Substitutions in a Nanobody Against a Bacterial DNA Alkylation Repair Enzyme

The target is a DNA alkylation repair enzyme from Bacteria.

Target sequence: MVDTTAPQIVGDYLYQHQEKLPLLFNYLHSSDLWERRIAIVATWTFIKHDEFAPTLKIAKLLLGDKHDLIHKAIGWMLREVYKKDANICKNFLRENYTQLPRTTLRYAIERMPESERLRYLKKEF

Starting nanobody sequence: QVQLVESGGGLVQSGDSLRLSCTASGRTDLIIEMGWYRQAPGKRRELVADIDFFGFTNYADSVKGRFTISRDNTKDTVYLQMNSLKPEDTAVYYCNAFYYLDLENYWGKGTQVTVSS

The two are predicted to dock like this:
């Protein structure tokens, strides 16, 4: 059973000790699904402080992950980036479009206006 | 899993206020976000307001300054205070929870809000 506070605890620690961010590479390479999920979700604290680089870096490294829950978690974090700075999210989607799982794309664009969301689904941006 | 029960909908006049509430039960400690969406006939369901695990709120532009989302001390119940209601606010309002275990949205059955004249 995964506790929703675990990613927050890791995220808060790393925010206070940003030289330790490379520790997320251990989580994102783990054979344990929940540890890989912590790697991306721990970056949520950074998004709340308008710091997007940790999320974008970890998201890119996880784009090849096969598990649907990782696809959803990446998409969720990109949606959180969108809420703070839509252009940063859009640039990431454009630059990585062919590597995005469809679930990741659908989650990331969920808050877009309908006409724009449809353009992203069709690669018409 | 999580279940959501809404209350507080009804028929009101333009300019009136309503307060919706939604209580979650089940594994509520795994809820990431709770919020309100609405759907008018022939329209896509749209976000009205949400509040996340950290307490940050988000609002649709059409309701900013008129609606306020809040949460009780237990974080199991969210409220939508709807002031200065307009006929355009007429819709079915759905409580939503985004659940950490499966990263899926869960929905209440909806409550009708109708704003006349």
């Amino acid at each position: 059973m995964v506790d929703t506070t675990a990613p927050q605890i890791v995220g808060d620690y790393l925010y206070q000790h940003q030289e330790k961010l490379p520790l997320l590479f251990n989580y994102l390479h783990s054979s344990d699904l929940w540890e890989r999920r912590i790697a991306i979700v721990a970056t949520w604290t950074f998004i709340k402080h308008d710091e997007f680089a940790p999320t974008l870096k970890i998201a890119k490294l996880l784009l090849g992950d096969k598990h649907d829950l990782i696809h959803k978690a990446i998409g969720w974090m990109l949606r959180e980036v969108y809420k703070k700075d839509a252009n940063i999210c859009k640039n990431f989607l454009r630059e990585n479009y062919t590597q995005l799982p469809r679930t990741t794309l659908r989650y990331a664009i969920e808050r877009m206006p309908e006409s724009e969301r449809l353009r992203y689904l069709k690669k018409e941006f | 899993q999580v279940q959501l029960v809404e209350s507080g909908g009804g028929l009101v006049q333009s300019g009136d206020s309503l307060r919706l509430s939604c209580t979650a039960s089940g594994r509520t400690d795994l809820i990431i976000e709770m919020g309100w969406y609405r759907q008018a006939p022939g329209k896509r369901r749209e976000l009205v307001a949400d509040i996340d695990f950290f307490g940050f709120t988000n609002y649709a532009d059409s309701v900013k300054g008129r609606f306020t989302i809040s949460r009780d001390n237990t974080k199991d119940t969210v409220y939508l205070q709807m002031n200065s209601l307009k006929p355009e606010d007429t819709a079915v309002y759905y409580c939503n929870a985004f659940y950490y275990l499966d990263l899926e949205n869960y929905w209440g059955k909806g409550t009708q809000v109708t704003v006349s004249s």

Every structure and every outcome described here is computed, not measured, so each statement about binding is a prediction.

1. Q: Counting residues sequentially along the nanobody chain, position 98 falls in CDR3 and holds a phenylalanine. What does the candidate F98P do?

A: It is much less likely to bind, by the model, so the parent sequence stays as it is. In the parent, the nanobody's Phe98 rests against Trp76 and Tyr107 of the target. The candidate's pose is too uncertain for its new contacts to be read. A likely reason is the loss of the aromatic ring, since proline is smaller and cannot offer the same flat surface to two aromatic neighbours.

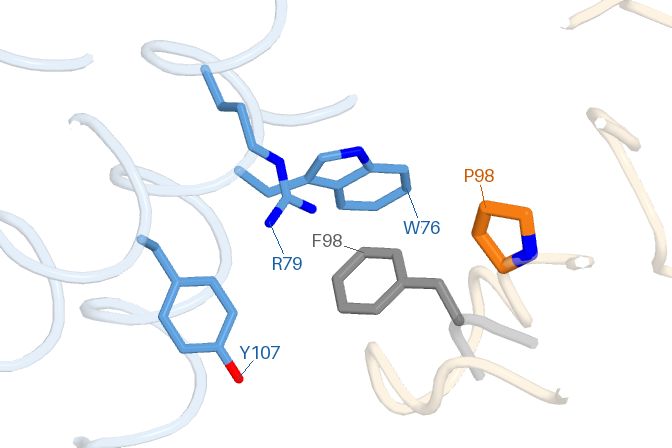
Close-up of F98P, with the old side chain in gray, the new one in orange and target residues Trp76, Arg79 and Tyr107 in blue. These views use one predicted model apiece and draw its polar contacts as dashes; some don't hold up in repeat predictions, and the text doesn't count them.

2. Q: Ile32 sits in CDR1. Leucine has the same number of atoms and is just as greasy. What happens with I32L?

A: Predicted binding is reduced, and the parent sequence is kept. Ile32 lies against the target's Trp44 and Trp76, but the model does not settle on a reliable placement for the leucine version. Because size and polarity are nearly identical, the difference may come down to side-chain shape, though the contacts cannot confirm it.

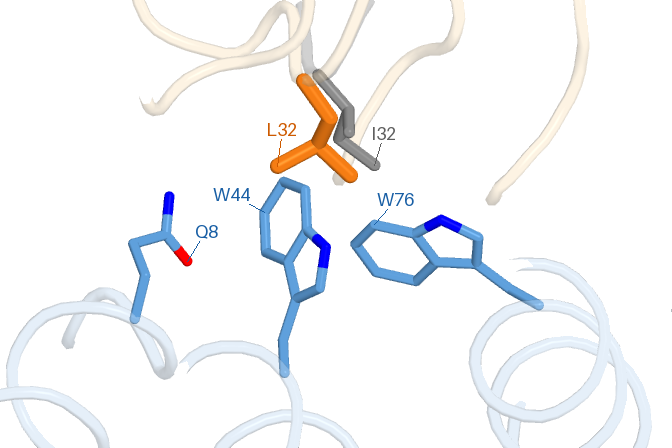
Close-up of I32L, with target residues Gln8, Trp44 and Trp76.

3. Q: In CDR2, Asp52 is small and negatively charged. What is the effect of D52W, which puts a large, neutral aromatic there?

A: The predicted effect is strongly negative, and the parent sequence does not change. Asp52 touches the target's Trp44 and forms a salt bridge with Lys48, although it also sits near the like-charged Glu80. No dependable pose emerges for the tryptophan. The loss of the negative charge that pairs with Lys48 probably matters, and the added bulk may matter too.

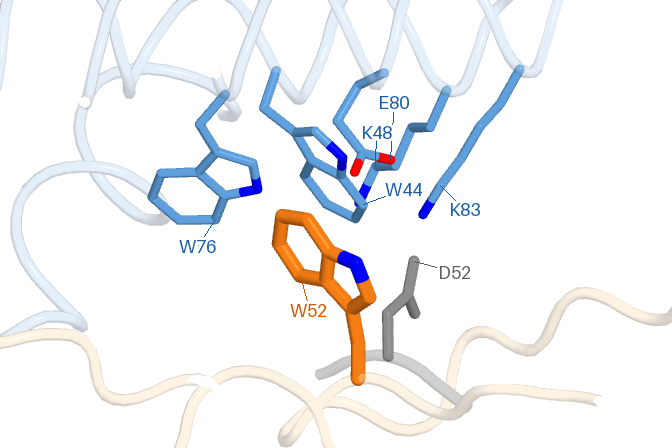
Close-up of D52W, with target residues Trp44, Lys48, Trp76, Glu80 and Lys83.

4. Q: Two CDR1 positions change together in L30G/E33R. One loses its side chain and the other swaps a negative charge for a positive one. How does this candidate fare?

A: By the model, it is much less likely to bind, and the parent sequence remains. Leu30 had rested against Thr4 of the target, while Glu33 had made salt bridges with Lys83 and Arg111 despite having Glu80 close by. The new contacts cannot be read with confidence. Arginine would bring a positive charge towards two positive target residues, which may be part of the trouble, but the pair was tried together and neither substitution can be blamed alone.

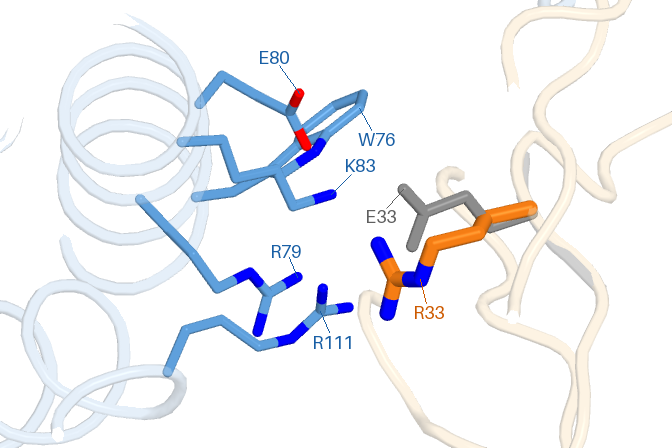
Close-up of E33R, laid onto the earlier design's pose, with target residues Trp76, Arg79, Glu80, Lys83 and Arg111.

5. Q: Another pair, this time in CDR3: F98L/L101I. Both positions stay hydrophobic. Is that enough?

A: The modelled interaction gets weaker, and the parent sequence is retained. Phe98 had its place beside Trp76 and Tyr107. Leu101 had rested against the target's Trp34, with its backbone hydrogen-bonded to Arg37. The candidate's own contacts are not predicted reliably. As with proline at position 98, an aromatic ring is gone, which may contribute, but the shared result does not separate the two substitutions.

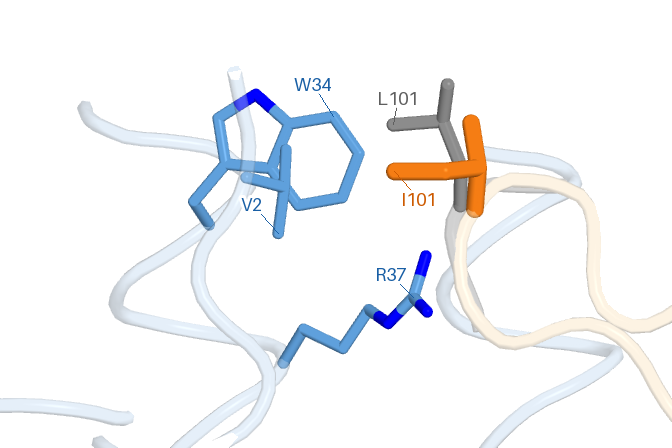
Close-up of L101I, with target residues Val2, Trp34 and Arg37.

6. Q: Asn58, in CDR2, is polar but uncharged. What does N58D, which adds a negative charge at nearly the same size, do?

A: Predicted binding is improved, so N58D is carried forward into the parent sequence. Asn58 had made only slight contact with the target's Lys83. Asp58 now lies against Lys83 and forms a salt bridge with Arg111. The simplest inference is charge: an acid suits a spot with two positive residues nearby.

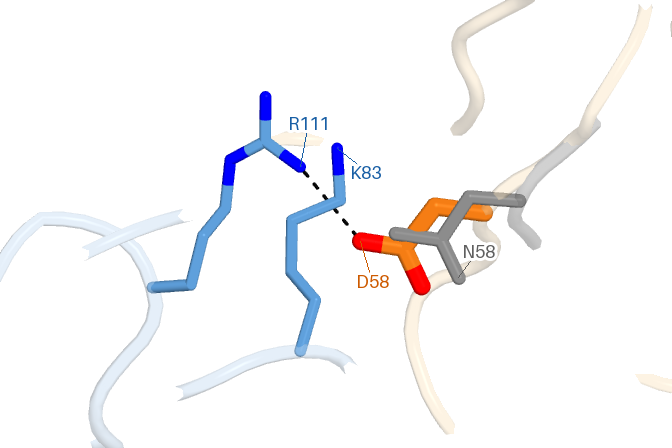
Close-up of N58D, with target residues Lys83 and Arg111.

7. Q: Back to CDR3, with the new parent sequence. If an added acid is tried at position 98, as F98D, what follows?

A: This candidate is much less likely to bind, by the model, and the parent sequence stands. Phe98 still rests against Trp76 and Tyr107 before the substitution, and afterwards the pose is too unsure to interpret. Aspartate is small, charged and not aromatic, so it is probably a poor match for these two aromatic residues. The value of an acid depends on its neighbours.

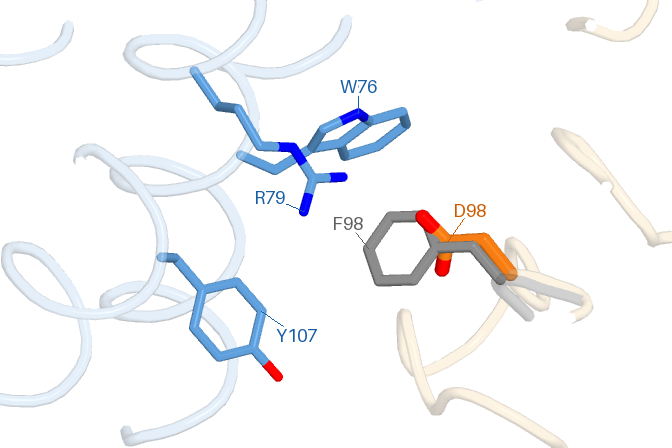
Close-up of F98D, laid onto the earlier design's pose, with target residues Trp76, Arg79 and Tyr107.

8. Q: Glu104 lies near the end of CDR3. E104Q keeps the size and polarity but removes the charge. Does the charge matter?

A: It seems to: predicted binding is reduced, and the parent sequence keeps its glutamate. Glu104 forms a salt bridge with the target's Lys72, whereas Gln104 makes only a slight contact with the same lysine. With size almost constant, the lost charge is the likeliest explanation.

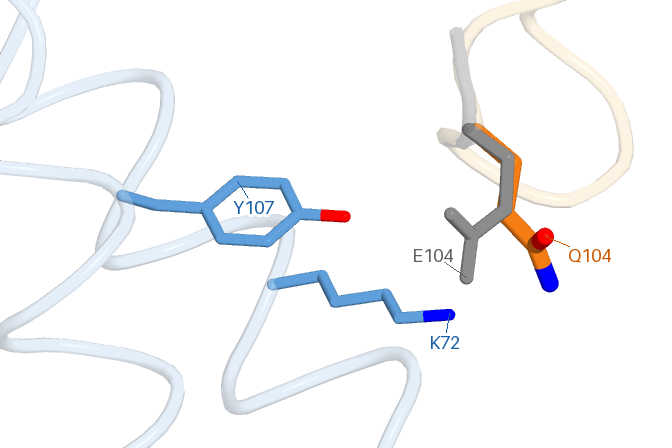
Close-up of E104Q, with target residues Lys72 and Tyr107.

9. Q: In CDR2, F54Y adds a single hydroxyl group to an aromatic ring. What does the model make of it?

A: Predicted binding is essentially unchanged, and the substitution is not carried forward. Phe54 lies against Gln8, Trp44 and Lys48 of the target. Tyr54 keeps the first two, gives up Lys48 and gains a hydrogen bond to Thr45. One contact lost and one gained may roughly cancel, with the aromatic ring kept throughout.

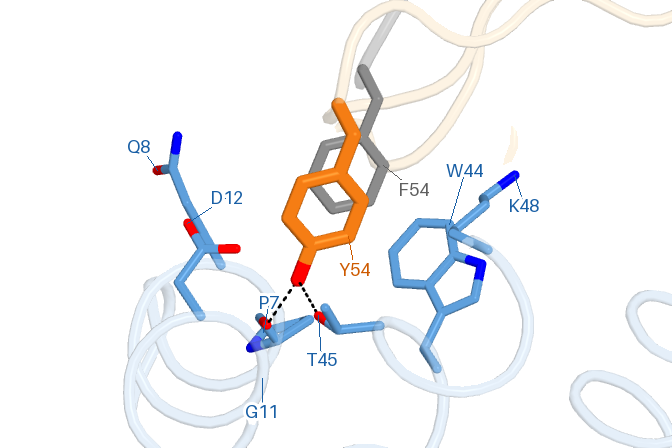
Close-up of F54Y, with target residues Pro7, Gln8, Gly11, Asp12, Trp44, Thr45 and Lys48.

10. Q: Asp102 is in CDR3. D102G strips away its whole side chain. What is the consequence?

A: The candidate is less likely to bind, by the model, and the parent sequence is left alone. Yet the hydrogen bond from the backbone of residue 102 to the target's Lys72 survives, and the nanobody's Phe53 even gains contact with Trp44. The listed contacts therefore do not explain the drop.

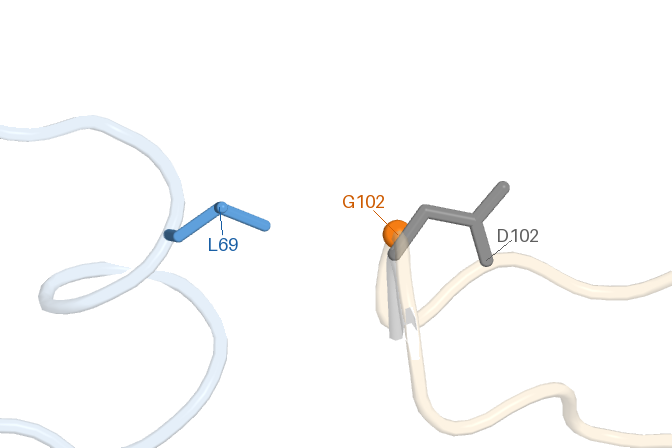
Close-up of D102G, with target residue Leu69.

11. Q: Arg27 sits at the start of CDR1. R27N replaces a long, positive side chain with a short, neutral one. Does the model respond?

A: Hardly at all; predicted binding stays about the same, and the parent sequence keeps its arginine. Arg27 has only a slight contact with the target's Met1, and Asn27 has no lasting contact with the target. A residue with so little to lose probably has little influence here.

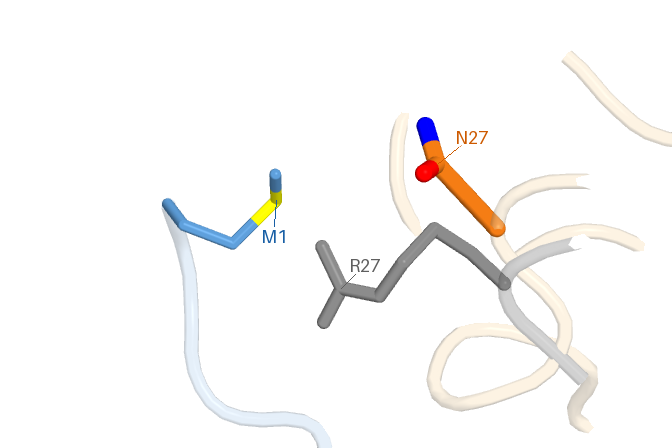
Close-up of R27N, with target residue Met1.

12. Q: Position 52 in CDR2 returns, now with D52Y: aromatic like tryptophan, but able to form hydrogen bonds through its hydroxyl. How does it compare with aspartate?

A: The predicted effect is negative, and Asp52 stays in the parent sequence. Tyr52 still lies against Trp44 and gains hydrogen bonds with Arg79, Glu80 and Lys83. It loses the salt bridge with Lys48, however, and elsewhere Ile32 loses its contact with Trp44 and Phe56 its contact with Lys48. The new hydrogen bonds apparently do not make up for the missing charge and the neighbouring losses.

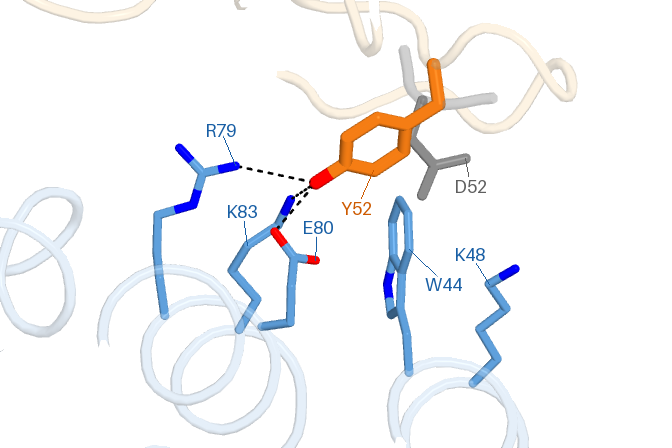
Close-up of D52Y, with target residues Trp44, Lys48, Arg79, Glu80 and Lys83.

13. Q: Tyr100 is in CDR3. Y100Q exchanges a big aromatic side chain for a smaller polar one. What happens?

A: The modelled interaction gets stronger, and Y100Q joins the parent sequence. Tyr100 had lain against the target's Arg37 and Trp76. Gln100 gives up both contacts but keeps the backbone hydrogen bond to Arg37, and Phe53 gains contact with Trp44. That gain also appeared with D102G, which fared worse, so it is not a sufficient explanation. The contacts leave the improvement unexplained.

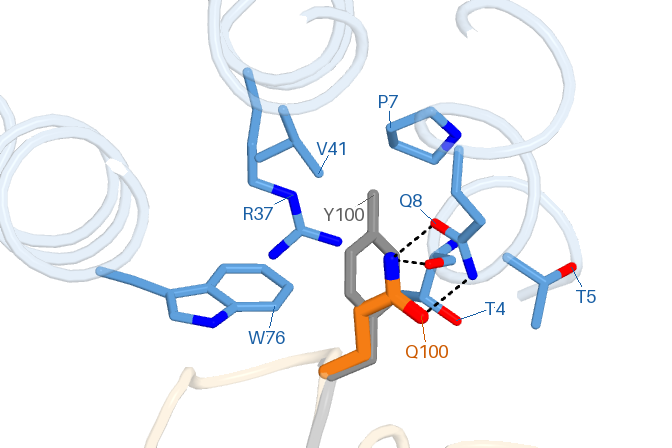
Close-up of Y100Q, with target residues Thr4, Thr5, Pro7, Gln8, Arg37, Val41 and Trp76.

14. Q: E33Q/F56D removes a negative charge from CDR1 and places one in CDR2. What is the net result?

A: The candidate is more likely to bind, by the model, and both substitutions enter the parent sequence. In this parent, Glu33 sits near the like-charged Glu80; Gln33 makes only slight contacts with Glu80, Lys83 and Arg111. Phe56 had rested against Lys48, and Asp56 keeps that contact while adding a salt bridge. Better-matched charges are a reasonable inference, but the gain belongs to the pair.

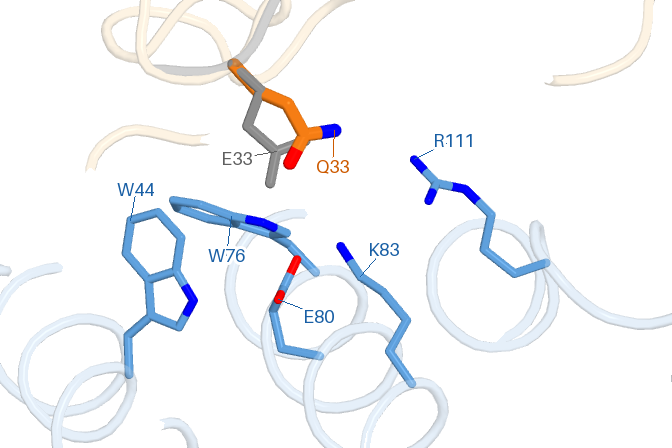
Close-up of E33Q, with target residues Trp44, Trp76, Glu80, Lys83 and Arg111.

15. Q: Two more CDR1 positions change in D29S/I32V. One loses a charge, the other a little bulk. Where does this leave the design?

A: About where it was: predicted binding is unchanged, and the parent sequence stays. Neither Asp29 nor Ser29 has a lasting contact with the target. Val32 keeps the contact with Trp76 and adds Trp44, while Phe54 gains Thr45. Valine is still hydrophobic and branched much like isoleucine, which may be why it is tolerated.

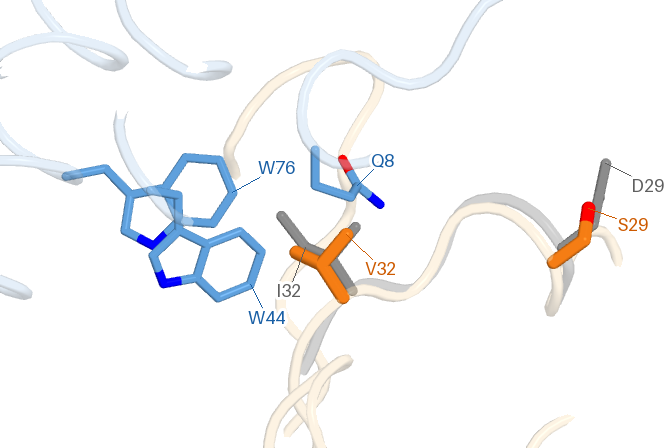
Close-up of I32V and D29S, with target residues Gln8, Trp44 and Trp76.

The overall best design is therefore the parent sequence carrying N58D, Y100Q and E33Q/F56D. By the model, it is much more likely to bind than the starting sequence.

Final nanobody sequence: QVQLVESGGGLVQSGDSLRLSCTASGRTDLIIQMGWYRQAPGKRRELVADIDFFGDTDYADSVKGRFTISRDNTKDTVYLQMNSLKPEDTAVYYCNAFYQLDLENYWGKGTQVTVSS

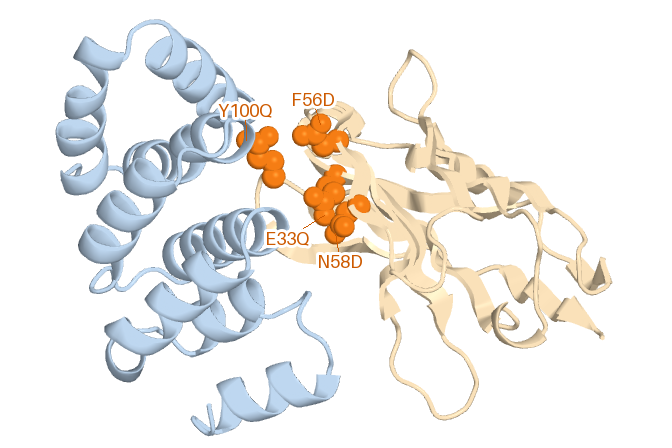
The whole final complex, with the target in pale blue, the binder in pale orange and the side chains that differ from the start shown as orange spheres.

What does this target want from a binder? The predictions favor acids facing its positive residues: Asp52 near Lys48, Glu104 near Lys72, and Asp58 near Lys83 and Arg111. Asp56, also near Lys48, fits the pattern, but it was tested only alongside E33Q. At position 33, neutral glutamine is favored within that pair, while arginine did poorly within another.

The target's aromatic residues call for a different match. Phe98, beside Trp76 and Tyr107, is best left aromatic: proline and aspartate each did badly, and leucine did poorly in a pair. Position 54 accepts phenylalanine or tyrosine. Position 32 favors isoleucine over leucine, with valine tolerated alongside D29S.

Position 100 favors glutamine over tyrosine, and position 102 favors aspartate over glycine, both for reasons the contacts do not show. The predictions advise against removing a charge that is already paired, putting an acid among aromatic residues, or assuming that more hydrogen bonds mean a better binder.